The surface this binder covers, on a HEPN domain-containing protein from Alteromonadales, is built mostly of helices. It presents leucines, isoleucines, a tyrosine and a tryptophan among charged side chains of both signs. The binder is a 71-residue minibinder that meets it with two helices. All structures and changes in binding described here are computed predictions, not measurements.

Target sequence: MQRIPDIRIWRTANEYQESSVILLEAGKGWSASILAALAIEIYLKSFLSTEVKIELDEDIYQSFKKTKRGHSLTELFYRIPKKYQDELVSGYEKTVCERTLIQRLERYNNLFFDARYIHEQNPTVYVDNLIVRLAEDIRNVVANISTQ

Starting binder: SPMSPRELLERLLRKAEEADRAALRRIAASGDRAEAVEDEEIREALRRVKAILRFLIPLEEREEEERRRRQ

The two are predicted to dock like this:
Amino acid sequence: MQRIPDIRIWRTANEYQESSVILLEAGKGWSASILAALAIEIYLKSFLSTEVKIELDEDIYQSFKKTKRGHSLTELFYRIPKKYQDELVSGYEKTVCERTLIQRLERYNNLFFDARYIHEQNPTVYVDNLIVRLAEDIRNVVANISTQ
Amino acid sequence: SPMSPRELLERLLRKAEEADRAALRRIAASGDRAEAVEDEEIREALRRVKAILRFLIPLEEREEEERRRRQ
């Protein structure tokens, strides 16, 4: 039985990942980056147990109420069981040999805010086209793990 | 024929709203607390998605209208 990664969850991210590519091709780099970040978040959440997802959602809600920065991509990644962390890193680094998965996630830790704040705070960071490629790369890794 | 950025985002929002309503209907119909928790989880995840899409759509509407006025 394969409950992790949860295919019901990571499959929904595919449309956001595909839409990020379409938006980037249409010259909408900011919107593309936001959808790519959303897709990555969902791909990573697909490896979390129900109990951990409940805790994560409460953290998001409290950060929202306090107008704080939400969870980062690396914080989310480290909540994944170590076994799947290793599978994600191994799968990513077999196909993307110039960078580690963690280095790529760290680059975008601060991009992942409420949409209202991203436009005003770090425009040069979130216009980076590489997050759209990261979402595509992570999709491929997650799909490969899911079909094993 | 390519879908405009606005149309793409609107389609995504409609799908998120439908998923949210479906989860709410399942919660209302459920006598099983475990199922209700899973559906509440879905609704909470969709809250962020809908907020992001509702923020992006007006920006793309303005761009689309400007493009039409120039044509």

Trial 1 introduces L12->F and I52->A into the binder, a large setback for predicted binding. L12, on the first helix, lies against target E15, Y16 and S19, while I52, on the second, only grazes target I34. The variant cannot be placed reliably, so crowding by the ring and loss of bulk at position 52 both remain conjectures.

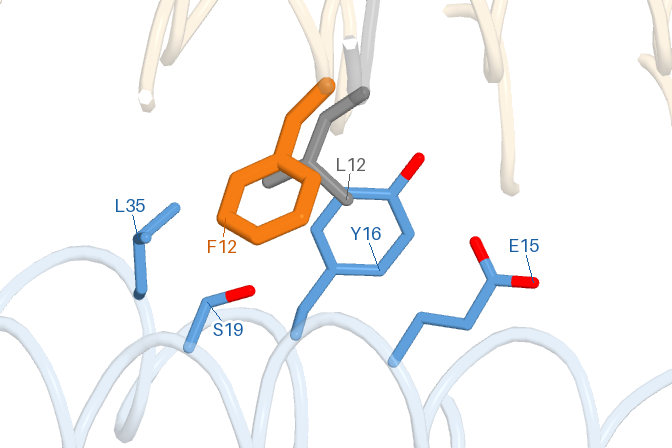
L12->F beside target E15, Y16, S19 and L35, with the old side chain gray, the new one orange and the target's residues blue. Dashes in these pictures mark polar contacts in a single prediction; some don't hold up in repeat predictions, and the text doesn't count them.

In trial 2, following E41->D and E44->A, predicted affinity increases over the starting design. The binder's shorter D41 keeps the salt bridge to target K53 and also meets target T50. Alanine at 44 removes a carboxylate that sat close to target D57, plausibly easing repulsion. Either change may be responsible, and both are carried forward.

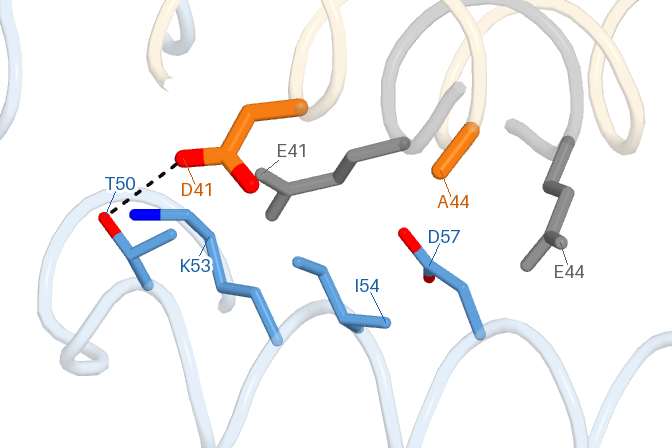
E41->D and E44->A with target T50, K53, I54 and D57.

Trial 3, L12->Y with R48->D, seems to hurt modelled binding badly against the new best design. Binder R48 pairs with target E41 and rests on target I60 and F112. Aspartate would face that glutamate with a like charge, and tyrosine again puts a ring at 12, but no dependable structure emerges to test either explanation.

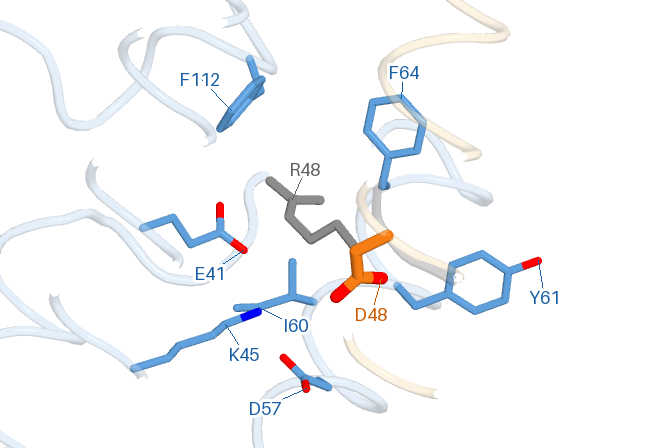
R48->D, laid onto the earlier design's pose, with target E41, K45, I60 and F112.

With K15->E and E38->V in trial 4, the binder is predicted to grip the target far worse. Each mutation removes one partner of a salt bridge: binder K15 pairs with target E15, and binder E38 with target R8. The variant's placement is uncertain, though setting glutamate against glutamate is a likely liability.

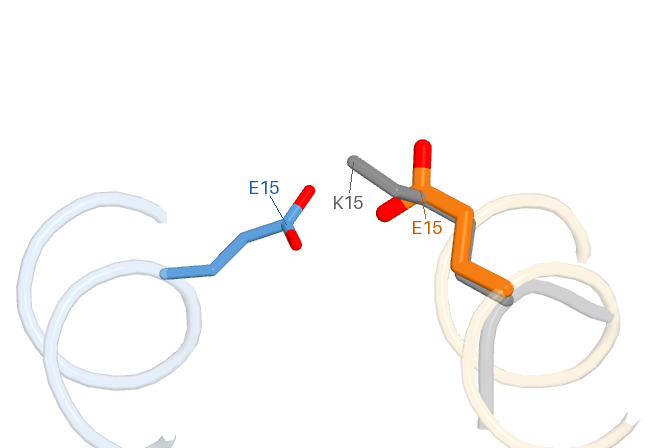
K15->E, laid onto the earlier design's pose, beside target E15.

In trial 5, R26->Q and R48->M keep computed binding steady, and neither is adopted. Glutamine removes a positive charge near target R8. Methionine gives up the bridge to target E41, but escapes the like charge of target K45 and settles against target L38, I42, D57 and I60. Gains and losses may cancel, suggesting that this salt bridge is replaceable.

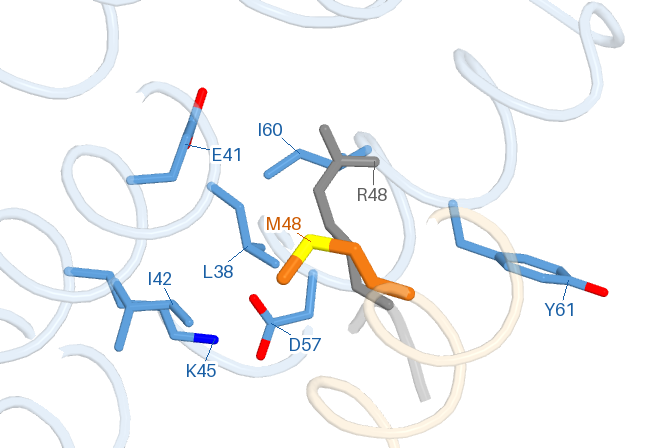
R48->M among target L38, E41, I42, K45, D57 and I60.

Introduced in trial 6, V49->L and E63->K are a severe setback for predicted binding. Binder V49 fits against target Y16 and L38, and binder E63 pairs with target K28. Leucine may be too large for that spot and lysine may repel lysine, but the model finds no convincing arrangement to inspect.

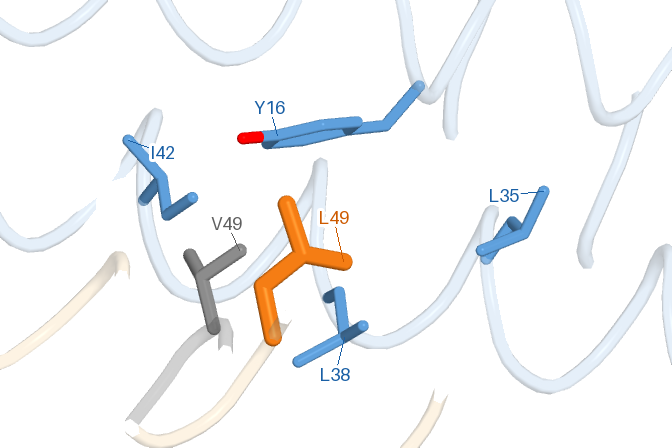
V49->L with target Y16, L35, L38 and I42.

Following L46->F and E60->Y in trial 7, expected affinity falls far below that of the best design so far. Binder L46 only brushes target Y16, whereas E60 forms a salt bridge with target K28 and a hydrogen bond with target S31. Losing that charge or accommodating two rings could be costly; the variant has no reliable placement.

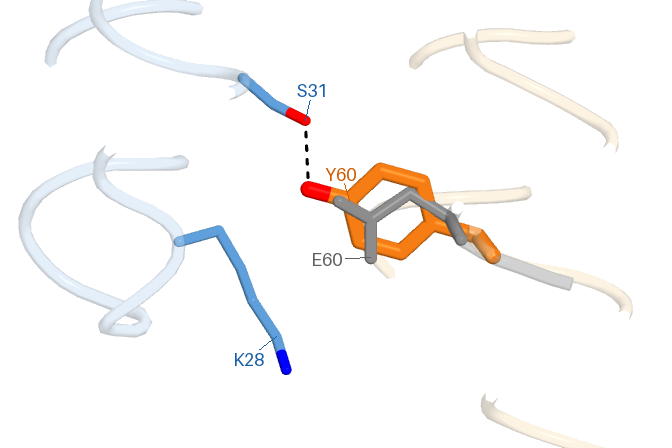
E60->Y beside target K28 and S31.

Trial 8, D39->Y with R47->H, appears to hurt predicted binding. Binder D39 bridges to target R8, while R47 bridges to target E58 and leans on target Y61. Neither replacement holds a steady contact, and binder D41 also loses its packing against target K53. The two missing ion pairs are a reasonable explanation.

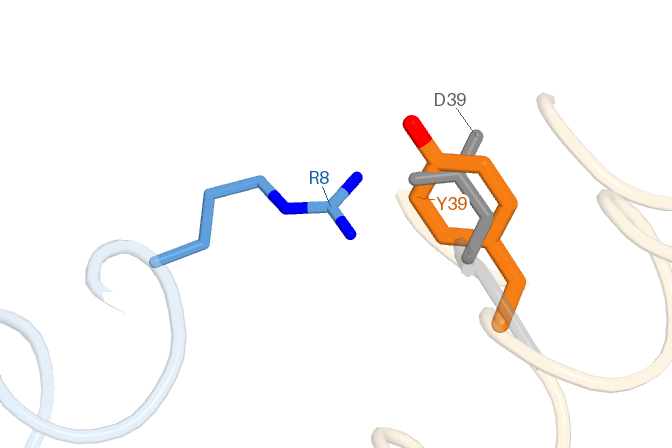
D39->Y beside target R8.

With R47->H and V49->F in trial 9, the binder's modelled grip is far worse. Histidine again loses target E58 and Y61, and phenylalanine keeps neither of valine's contacts with target Y16 and L38. The whole binder shifts, and its R48 leaves target F112. Together with trial 6, this suggests little spare room at 49, although neither trial isolates that position.

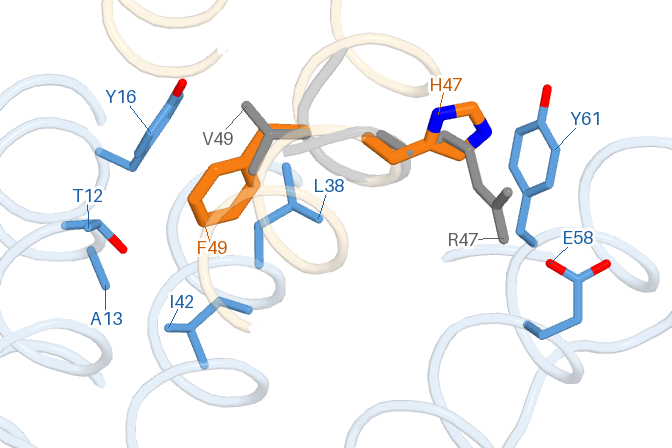
V49->F and R47->H with target Y16, L38, I42, E58 and Y61.

In trial 10, L12->A and F55->M sharply lower computed binding. Alanine has little of the reach that brings L12 to target E15 and Y16, and methionine replaces a ring that, in the best design so far, rests on target F64 and R116. Reduced packing is plausible, but the resulting complex is too uncertain to show it.

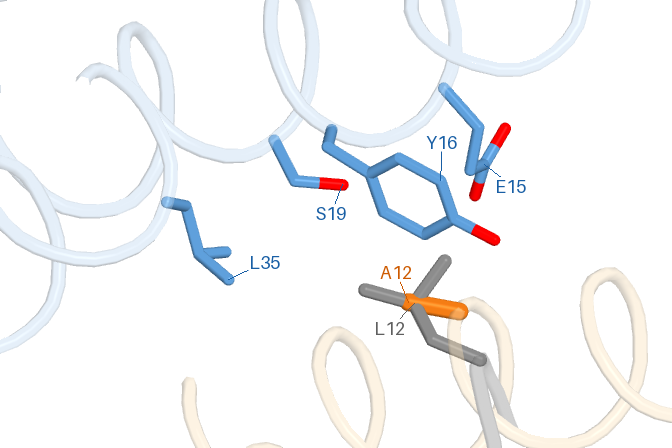
L12->A with target E15, Y16, S19 and L35.

Introduced together in trial 11, L8->Q and L12->I are a major setback for predicted binding. Binder L8 nestles against target S19, I22 and L23, a largely nonpolar patch that should suit an amide poorly. Isoleucine keeps the size of L12 but moves its branch. No trustworthy pose results, and this trial cannot separate the two effects.

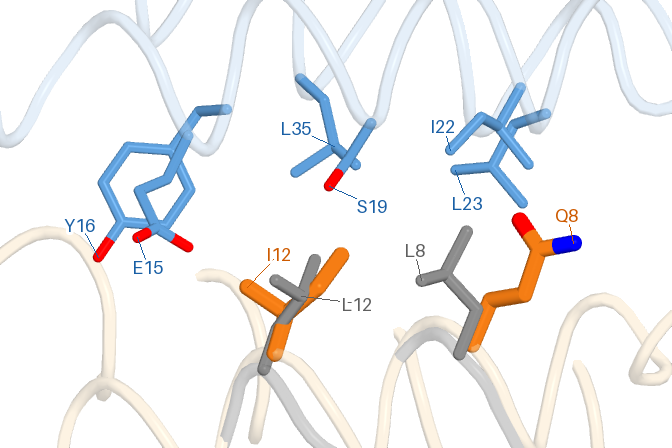
L8->Q and L12->I with target E15, Y16, S19, I22 and L23.

Following E38->Y and A45->T in trial 12, predicted affinity rises above that of the best design so far. Tyrosine exchanges the salt bridge to target R8 for packing against the same residue. Threonine reaches target I42, where alanine merely skimmed target D57, and binder V37 gains contact with target T50. The added packing seems to outweigh the lost ion pair, and both mutations are kept.

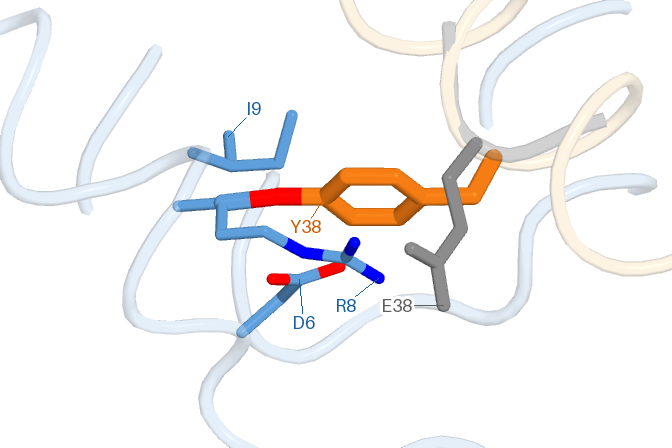
E38->Y with target D6, R8 and I9.

Trial 13, K15->L with I42->W, seems to help modelled binding further. The binder's I42 scarcely reaches target R8 and I9, whereas tryptophan spreads across target I9, T12 and I42. Leucine at 15 still touches target E15, without the salt bridge. Elsewhere, binder L12 gains target S19 and V37 gains target I54, while Y38 leaves target R8 and D41 leaves target T50. Fuller coverage of a nonpolar patch is an attractive explanation, though the credit belongs to the pair, and both are carried forward.

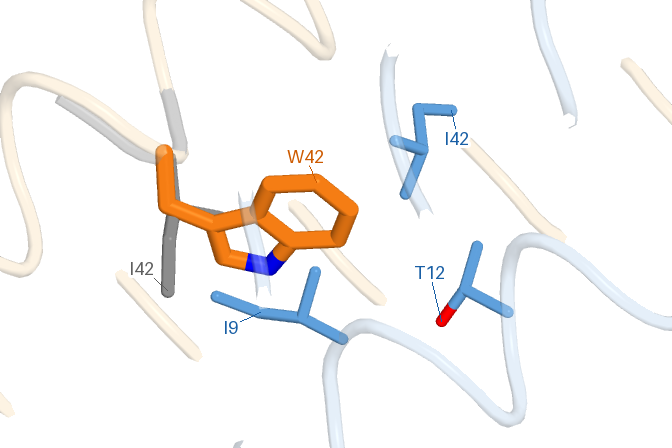
I42->W, with the old binder laid onto the new pose, against target I9, T12 and I42.

With E60->G and R67->H in trial 14, the binder is expected to grip less well. Histidine removes a like charge near target K28, but glycine gives up both packing and a salt bridge with that lysine. Binder E63 also loses its bridge there, while E64 gains one. The loss of E60, perhaps compounded by glycine's tendency to loosen helices, may outweigh any relief.

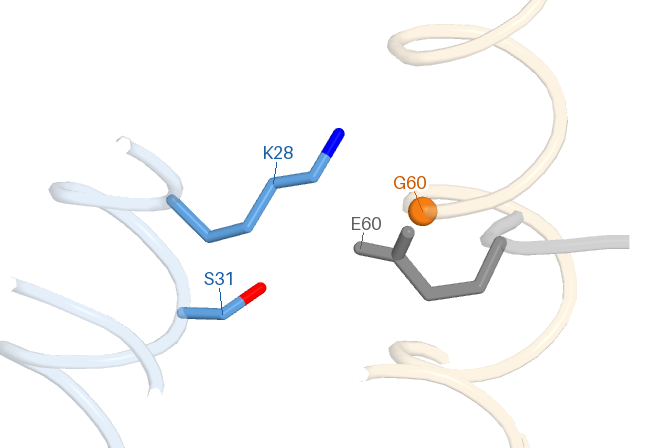
E60->G beside target K28 and S31.

In trial 15, D41->Q and W42->Y lower predicted binding. Glutamine stays against target K53 but cannot form an ion pair. Tyrosine makes a hydrogen bond to target T12 in place of tryptophan's broad packing. Binder Y38 trades target T50 for R8, and L12 loses target S19. The new hydrogen bond apparently does not repay these losses.

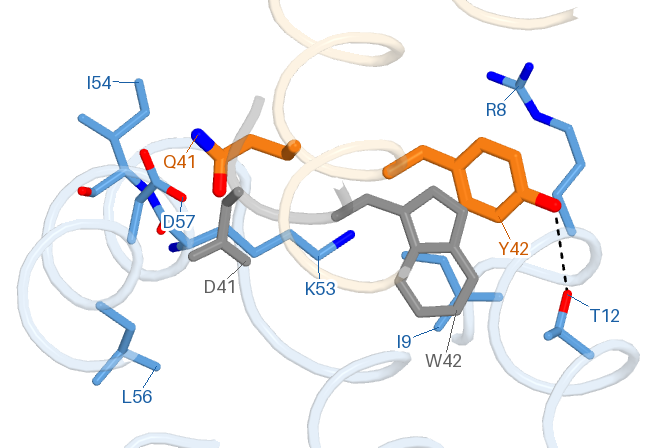
D41->Q and W42->Y with target R8, I9, T12 and K53.

Introduced in trial 16, L12->I and I52->N are a neutral change for predicted binding and are not kept. Isoleucine at 12 retains target Y16 and S19 but loses target E15 and L35. Asparagine at 52 keeps target L38, adds target I34 and D114, and hydrogen-bonds to the backbone of target A115. Elsewhere, binder Y38 gains target Q2, while L56 loses target W30. These exchanges may balance. Since isoleucine at 12 is tolerated here, L8->Q becomes the likelier cause of the drop in trial 11, although the surrounding sequence differs.

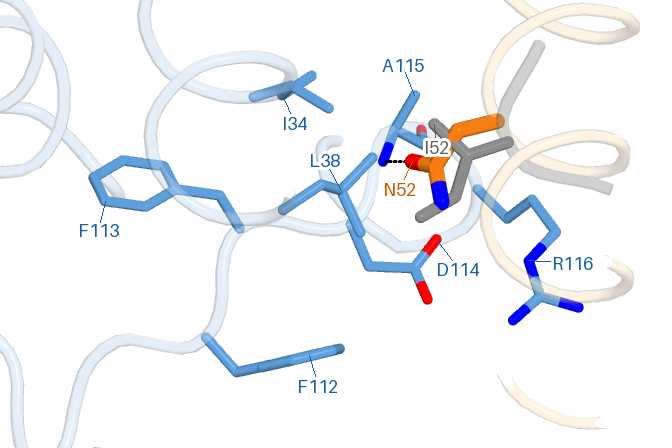
I52->N with target I34, L38, D114 and A115.

The best design overall comes from trial 13. It carries K15->L, E38->Y, E41->D, I42->W, E44->A and A45->T, has a confidently modelled interface, and is predicted to bind far better than the starting design.

Final binder: SPMSPRELLERLLRLAEEADRAALRRIAASGDRAEAVYDEDWRATLRRVKAILRFLIPLEEREEEERRRRQ

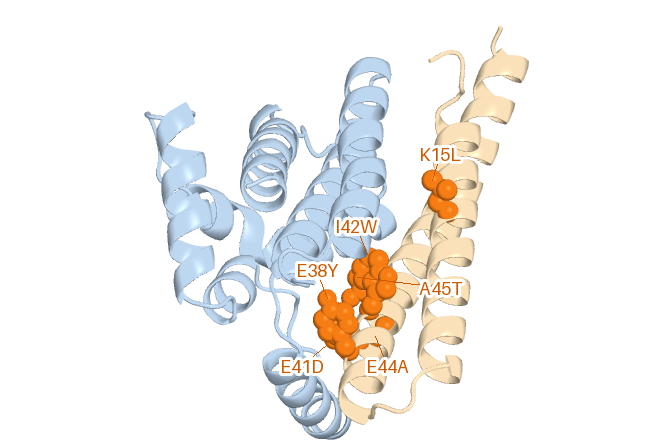
The whole final complex, with the target pale blue, the binder pale orange and the side chains that differ from the start as orange spheres.

Against this target, the predictions favor a fitted nonpolar face supported by complementary charges. On the binder's first helix, that means leucine at 8 for target I22 and L23, and a leucine-sized aliphatic residue at 12 for target Y16 and S19, with leucine also acceptable at 15. On the second, it means tyrosine at 38 and tryptophan at 42 around target I9, threonine at 45 against target I42, and compact valine at 49 against target Y16 and L38. Acids are favored at 41, facing target K53, and at 60 and 63, facing target K28, with a small neutral residue at 44 near target D57. Arginine is best retained at 47, while 48 and 52 show some latitude.

The predictions disfavor variants with a polar residue at 8, a ring or alanine at 12, acids at 15 or 48, added bulk at 49, or loss of the acid at 39, 41, 60 or 63. Because every mutation is tested with a partner, each of these preferences remains an inference from paired changes.